Side-chain substitutions in a nanobody against a Nocardia NIPSNAP family protein

The target is a NIPSNAP family protein from an unclassified Nocardia. The site on it spans helices, a loop and a strand, and mixes charged side chains with hydrophobic ones.

Target sequence: MITCVVEYVIDPAEIDAFERFGRRWMDLVDRHGGTHHGYFLPSEGASDKAIALFSFASLSAYEQYRALFGVDPDFIEADRIRDESGCVLRYERTFMRPMLPDRDIN

The binder is a nanobody (VHH), which starts as: EVQLVESGGGLVQAGGSLRLSCVASGIIISDDEMAWYRQPPGNERDWVATIYRDFILYADSVKGRFTVSRDNAKNTLYLQMNSLEPEDTATYYCWDQTNHIWGQGTLVTVSS

Folding the sequences together gives this model.
């Protein structure tokens, strides 16, 4: 399992657009072989920082999802929200190996 | 004026090699997430490869045959294409994903 960590610098004046972008992107990840763990938005402290976390079972699964960027209509529409609003000023993407706590199934 | 200009396309026999260049002007691409896409004749645009810093991904159809690199001093992205197959025939596009800028494309034709 591989976890994609995206750290955003956002325009705080465009937080509503960023939320629309993130909600669309959570659905896209879930529909295309991933598990989205959510967007984490400014609350206290810096007003311009956000984080998204999502995982894929393998690098191959991530590559299949990645292949849709720029060509799939739903990905293009989500990117249009970002582009037209200017809500994302910069981002950094890091791949990490998750170490998650054990949870009882029942 | 910000633009990406691809070059290096042409006609090549199967098994041959080409190197495509994507030169950026009006913007510095050294820290950008950059990608190569291709559009085969009469088909949809397909993802080929992505480079972000030291992280590089390839589509399964080109792994082991294509290599992405960049030369930050020349503000240029490259796609080295080896062991070309007729199925690689397409117009190849450079895309700056960070700034959402597409190049105009360069045609690659691979003959049997």
């Amino acid at each position: 399992m591989i976890t994609c960590v995206v750290e955003y610098v956002i325009d705080p004046a465009e937080i509503d657009a960023f939320e629309r972008f993130g909600r669309r992107w959570m659905d896209l990840v879930d529909r295309h072989g991933g598990t989205h763990h959510g967007y984490f938005l400014p609350s206290e402290g810096a007003s311009d920082k956000a984080i998204a976390l999502f995982s894929f079972a393998s690098l191959s699964a991530y590559e299949q999802y990645r292949a849709l960027f720029g060509v799939d209509p739903d990905f293009i529409e989500a990117d249009r929200i970002r582009d037209e609003s200017g809500c994302v000023l910069r981002y950094e993407r890091t791949f990490m190996r998750p170490m998650l706590p054990d949870r009882d199934i029942n | 004026e910000v633009q990406l200009v691809e070059s290096g396309g042409g006609l090549v026999q199967a098994g041959g090699s080409l190197r495509l260049s994507c030169v950026a002007s009006g913007i510095i691409i050294s820290d950008d997430e950059m990608a190569w896409y291709r559009q085969p004749p009469g088909n949809e645009r397909d993802w080929v490869a992505t480079i972000y810093r030291d992280f590089i991904l390839y589509a399964d159809s080109v792994k082991g045959r294509f290599t992405v690199s960049r030369d930050n001093a020349k503000n240029t992205l490259y796609l080295q294409m080896n062991s070309l197959e007729p199925e690689d025939t397409a117009t190849y596009y450079c895309w700056d994903q960070t700034n959402h800028i597409w190049g105009q494309g360069t045609l690659v034709t691979v003959s049997s």

Numbering runs sequentially along each chain and follows no antibody scheme. The target's site comprises helical residues L59, Y62, E63, R66, A67, D79, R82 and D83, loop residues F69, G70 and V71, and strand residues Y91, E92, R93 and F95. All structures here are computed models, and every binding outcome is a prediction drawn from them. Each mutant is made from, and compared with, the best design so far, called the incumbent.

What's the verdict on Y to L at position 58, a CDR2 tyrosine that only grazes the target's E63? Neutral: predicted binding is about unchanged, and the starting design remains the incumbent. Leucine grazes E63 too, so this position probably contributes little with either side chain.

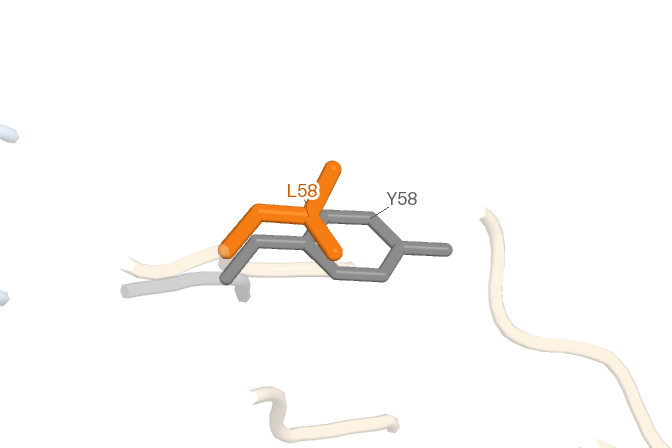
Y to L at position 58, with no target residue near enough to draw; close-ups show old side chains in gray, new ones in orange and target residues in blue. Throughout, dashed lines are the polar contacts of just the one model drawn; the text follows the consensus of the predictions, so the two can differ.

How do D to Y at position 32 and T to D at position 98 alter the interaction? In CDR1, D32 has no lasting target contact, while CDR3's T98 makes a backbone hydrogen bond to the target's R82. The predicted interaction is diminished, so neither substitution is kept. The mutant cannot be placed reliably on the target, and either change could be responsible.

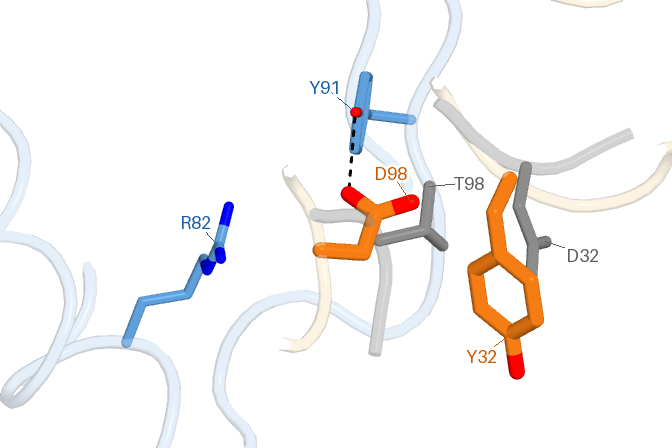
T to D at position 98 and D to Y at position 32, with target R82 and Y91.

Would R to K at position 53 with T to P at position 98 mature affinity? CDR2's R53 lies against the target's E92 and forms a salt bridge with it; T98 has its backbone bond to target R82. Yes, predicted affinity matures, and both substitutions enter the incumbent. K53 keeps the salt bridge, while P98 brushes the target's R82, D83 and Y91. Proline may usefully stiffen CDR3, but neither change can be credited alone.

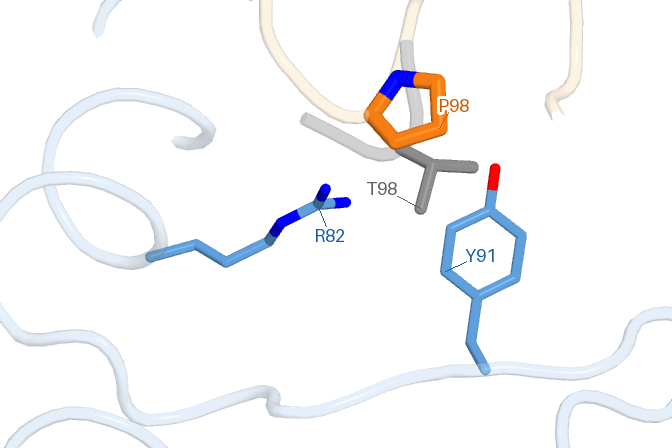
T to P at position 98, with target R82 and Y91.

Will T to N at position 50 let the binder engage more strongly? This CDR2 threonine rests against the target's R66 and hydrogen-bonds to it. Yes, more strongly in the model, and N50 is carried forward. The small, polar asparagine still rests against R66 but lacks the hydrogen bond, so the contacts do not explain the gain.

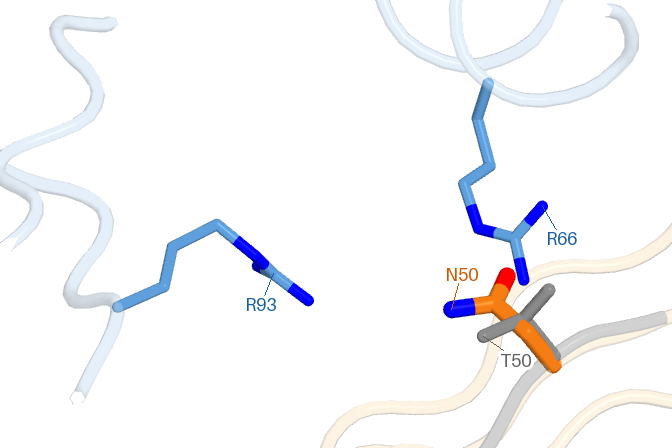
T to N at position 50, with target R66 and R93.

Are E to F at position 33 and L to R at position 57 a help, a hindrance or neither? CDR1's E33 forms salt bridges with the target's R66 and R93 and a hydrogen bond with its Y91; CDR2's L57 lies against target Y62 and E63. A large predicted hindrance, and the pair is dropped. No dependable pose emerges. Removing an acid and adding a base near two target arginines plausibly upsets the charge balance, though the two effects are not separated.

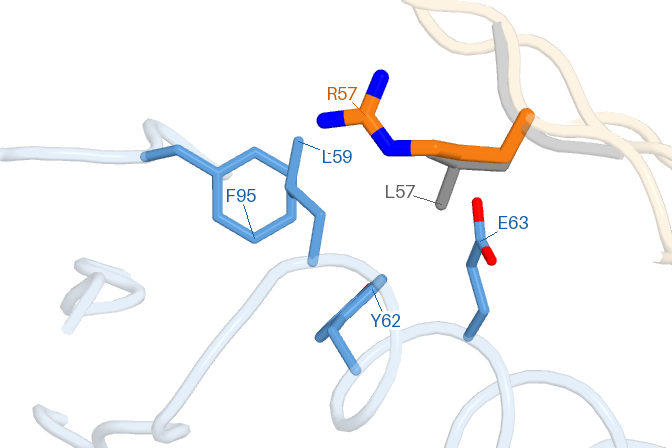
L to R at position 57, overlaid on the earlier design's pose, with target L59, Y62, E63 and F95.

What's the verdict on L to M at position 57, where leucine meets the target's Y62 and E63? Neutral: computed binding is about the same, and the incumbent keeps leucine. Methionine touches the same two residues, suggesting that either medium-sized hydrophobic side chain can cover this patch of helix.

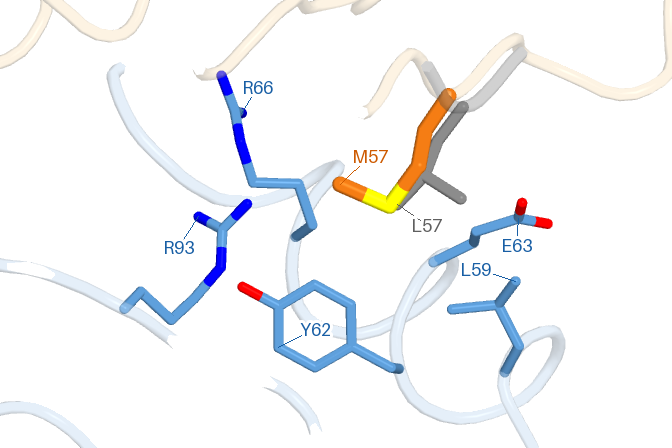
L to M at position 57, with target L59, Y62, E63, R66 and R93.

How does N to R at position 50, replacing the asparagine that rests against the target's R66, alter the interaction? The modelled interaction is greatly diminished, and N50 stays. The mutant has no convincing placement. Arginine is much longer than threonine or asparagine and positively charged, so it probably crowds and repels R66.

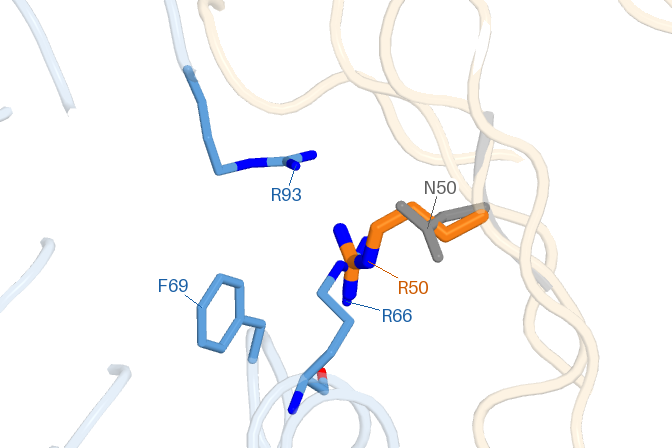
N to R at position 50, overlaid on the earlier design's pose, with target R66, F69 and R93.

Would E to Q at position 33 mature affinity? The glutamate bridges the target's R66 and R93 and hydrogen-bonds to its Y91. No, it severely erodes predicted affinity and is discarded. The complex becomes too uncertain to show new contacts. Glutamine has nearly the shape of glutamate without the charge, which points to negative charge as the feature that matters between these arginines.

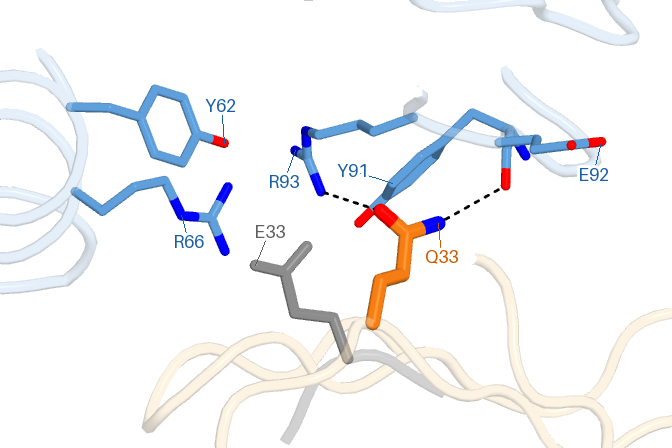
E to Q at position 33, with target Y62, R66, Y91, E92 and R93.

Will Y to L at position 52 strengthen engagement? This CDR2 tyrosine lies against the target's R93 and, in the incumbent, hydrogen-bonds to its backbone. No, the binder is expected to engage far less strongly, so tyrosine stays. No trustworthy pose results. Leucine has neither a hydroxyl for hydrogen bonding nor an aromatic face to lay against arginine, and either loss could matter.

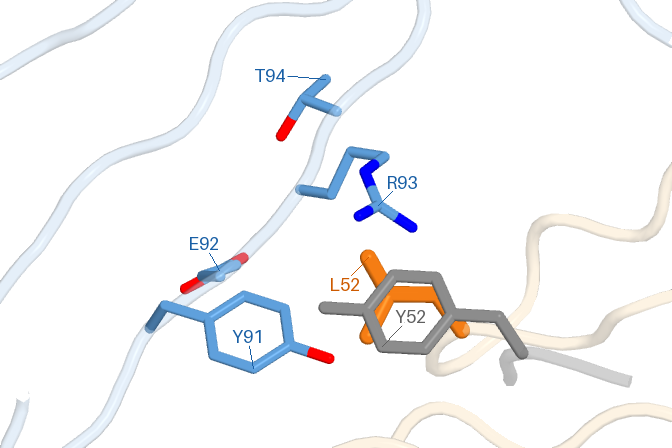
Y to L at position 52, with target Y91, E92, R93 and T94.

Are L to M at position 57 and Q to E at position 97 a help, a hindrance or neither? L57 touches the target's Y62 and E63, while CDR3's Q97 hydrogen-bonds to target R66 and leans on target F69. A predicted help, and both join the incumbent. M57 keeps leucine's contacts, and E97 stays against F69 while forming a salt bridge with R66, although binder E33 loses its hydrogen bond to target Y91. Since methionine alone is neutral, the gain probably comes from adding an acid beside the target's arginines.

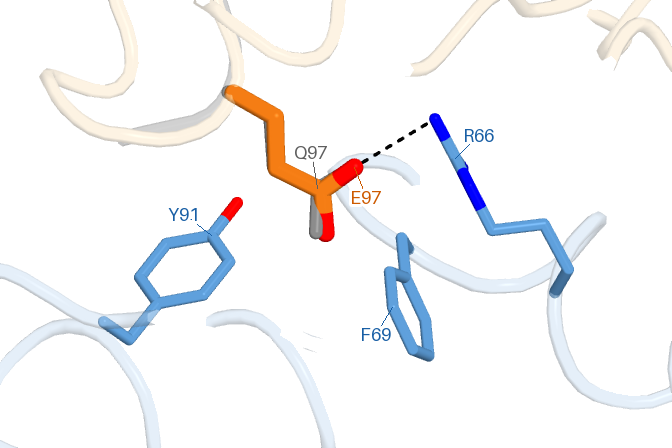
Q to E at position 97, with target R66, F69 and Y91.

What's the verdict on H to Q at position 100? This CDR3 histidine sits against the target's D79 and D83 and hydrogen-bonds to its R82 and D83. Very unfavorable, with much weaker predicted binding, so histidine is retained. The model cannot settle on an arrangement. Glutamine can also donate and accept hydrogen bonds, so the shape of the histidine ring may be what suits this helix.

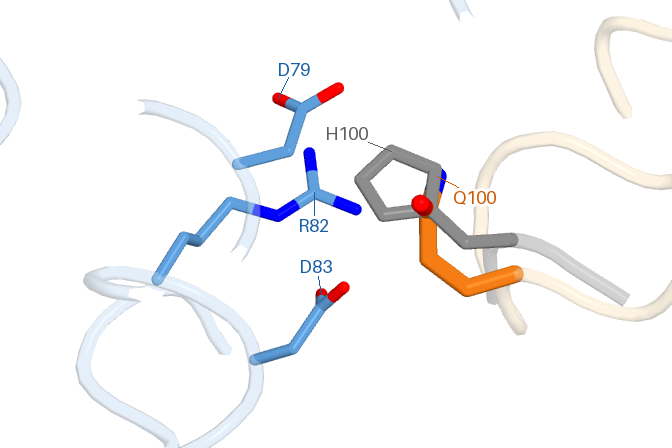
H to Q at position 100, overlaid on the earlier design's pose, with target D79, R82 and D83.

How does I to L at position 29, a CDR1 residue with no persistent target contact, alter the interaction? The predicted interaction is enhanced, and this mutant becomes the incumbent. L29 has no persistent contact either. However, binder E97 gives up the target's R66 and F69 for a salt bridge with its R82 and a hydrogen bond to its Y91. The effect seems indirect, perhaps through altered packing of the binder's loops.

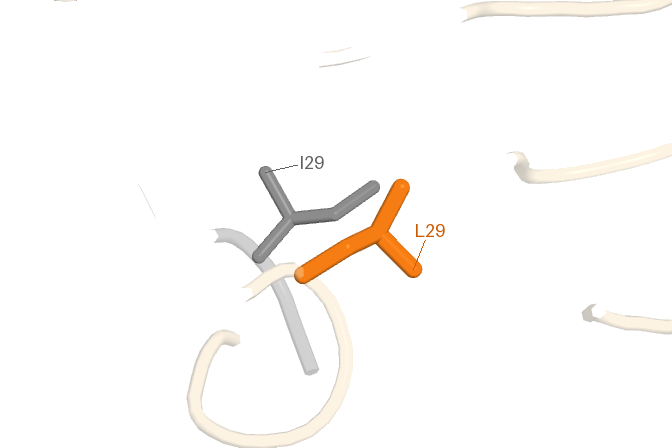
I to L at position 29, with no target residue near enough to draw.

Would E to D at position 33 with E to Q at position 97 mature affinity? E33 bridges the target's R66 and R93; E97 holds target R82 by a salt bridge and a backbone hydrogen bond, and also bonds to target Y91. No, predicted affinity erodes, and both glutamates stay. D33 bridges only R93 and hydrogen-bonds to Y91, while Q97 returns to target R66 and F69. Binder H100 also loses its hydrogen bonds to target D79 and R82. Shorter reach at 33 and lost charge at 97 may both contribute.

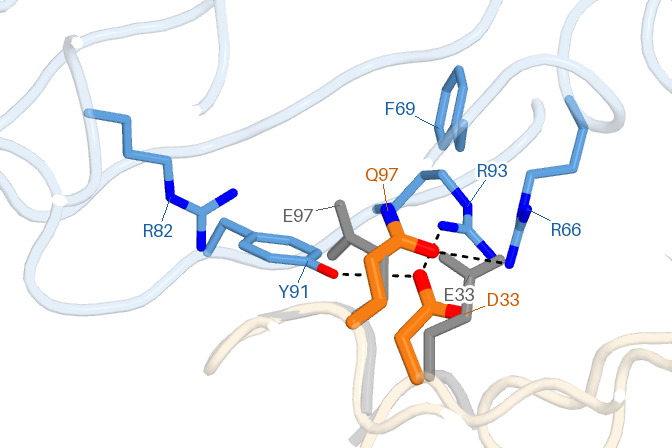
E to Q at position 97 and E to D at position 33, with target R66, F69, R82, Y91 and R93.

Will E to D at position 33 with K to P at position 53 let the binder engage more strongly? E33 pairs with the target's R66 and R93, and K53 with its E92. No, far less strongly by prediction, and the incumbent stands. The mutant's position on the target is unresolved. Proline may distort CDR2 while aspartate shortens the acid's reach, but the share of each is unknown.

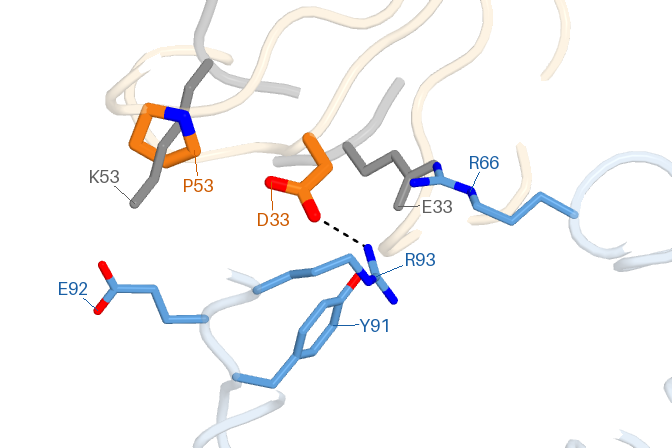
E to D at position 33 and K to P at position 53, with target R66, Y91, E92 and R93.

Are E to K at position 33 and F to D at position 55 a help, a hindrance or neither? E33 bridges the same two target arginines, and CDR2's F55 nestles against the target's L59 and F95. A major hindrance to computed binding, so neither is adopted. No credible complex emerges. Lysine likely repels the arginines, and aspartate would put a charge on a hydrophobic patch; either might be enough.

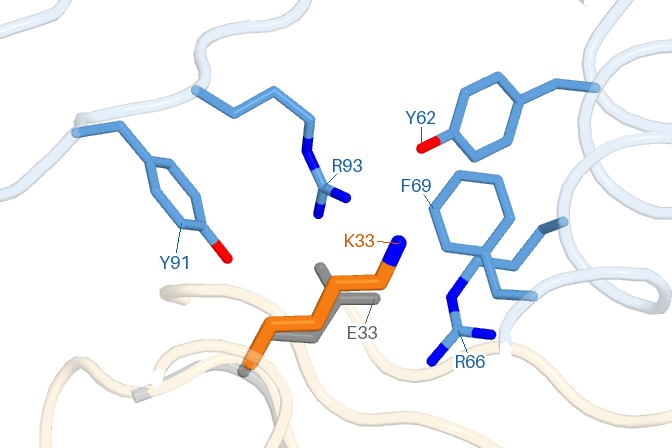
E to K at position 33, overlaid on the earlier design's pose, with target Y62, R66, F69, Y91 and R93.

What's the verdict on K to S at position 53, where lysine forms a salt bridge with the target's E92? Neutral: predicted binding hardly moves, and the incumbent keeps lysine. Serine makes no lasting contact, so the bridge appears dispensable. Its loss alone is therefore unlikely to explain the result for the mutant with proline here.

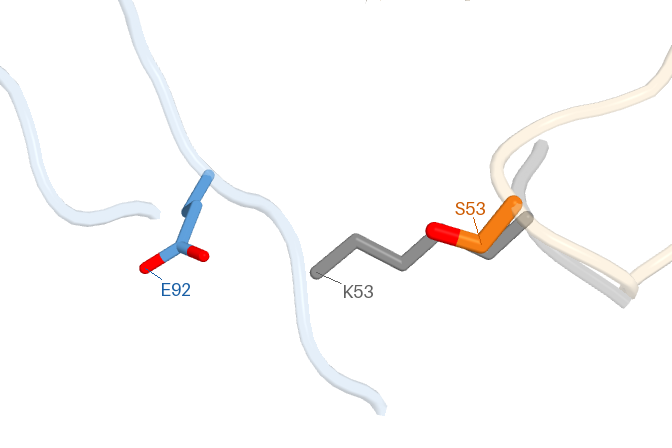
K to S at position 53, with target E92.

How does W to A at position 95, a CDR3 tryptophan lying against the target's F69 and G70, alter the interaction? The predicted interaction is sharply diminished, and tryptophan stays. The binder can no longer be positioned with confidence. Alanine's methyl group probably leaves a gap against the target's loop, and may also give CDR3 less support.

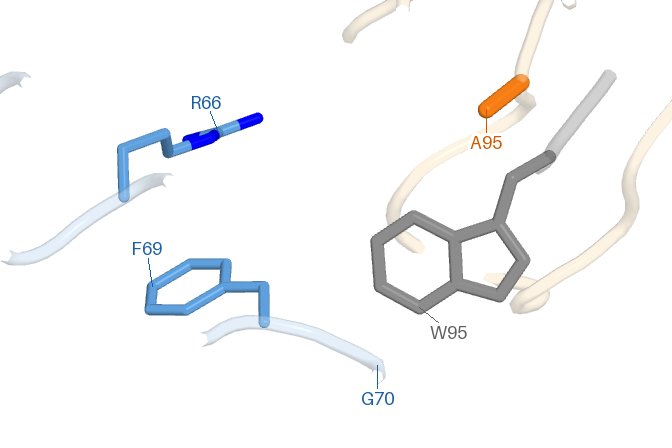
W to A at position 95, with target R66, F69 and G70.

Would Y to M at position 52 with H to Q at position 100 mature affinity? Y52 lies against the target's R93 and bonds to its backbone; H100 hydrogen-bonds to target D79, R82 and D83 and rests on both aspartates. No, predicted affinity erodes greatly, and the incumbent is unchanged. The pose shifts, with M52 meeting target F95, and Q100 touching target Y91 and bonding to the backbone of target V88. Binder D32 gains a salt bridge to target R90, and binder N50 and E97 gain a hydrogen bond and a salt bridge, respectively, to target R66. Meanwhile, framework Y37 loses its bond to target F69, and both it and framework R45 leave target V71. The new contacts apparently do not make up for the old. Glutamine at 100 is already very damaging alone in an earlier incumbent, so methionine's part is unclear.

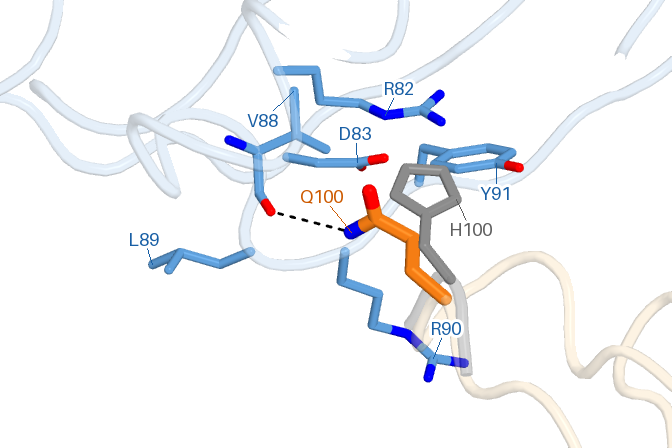
H to Q at position 100, with the old binder overlaid on the new pose, beside target R82, D83, V88, R90 and Y91.

The best design overall carries I to L at position 29, T to N at 50, R to K at 53, L to M at 57, Q to E at 97 and T to P at 98. It is predicted to bind far better than the starting nanobody, and its interface is modelled with confidence.

Its sequence is: EVQLVESGGGLVQAGGSLRLSCVASGIILSDDEMAWYRQPPGNERDWVANIYKDFIMYADSVKGRFTVSRDNAKNTLYLQMNSLEPEDTATYYCWDEPNHIWGQGTLVTVSS

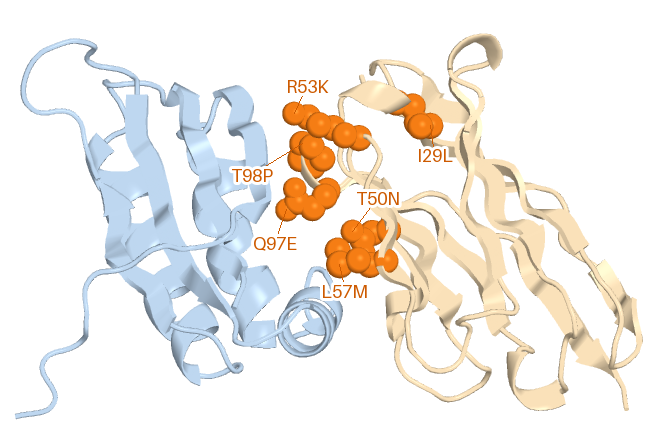
The whole final complex, with the target in pale blue, the binder in pale orange and side chains that differ from the start as orange spheres.

Against this target, the predictions favor a binder that meets arginines with glutamates: one at position 33 spanning the target's R66 and R93, and one at 97 pairing with its R82 or R66. They also favor three ring side chains on the binder: tyrosine at 52 against target R93, tryptophan at 95 against target F69 and G70, and histidine at 100 among target D79, R82 and D83. Phenylalanine at 55 covers the target's L59 and F95, and framework residues Y37, R45, W47 and W102 add contact with the helix and loop, although none of these is tested individually.

Elsewhere on the binder, the predictions prefer a small, neutral asparagine at 50, and accept leucine or methionine at 57 and lysine or serine at 53. Leucine at 29 appears to help indirectly, while proline at 98 is supported only as part of a pair. They argue against neutralizing the acid at 33, placing a long positive side chain beside the target's R66, or giving up the rings at 52, 95 and 100. On the weaker evidence of paired substitutions, they also discourage shortening or reversing the charge at 33, proline at 53, and charged residues at 55 or 57.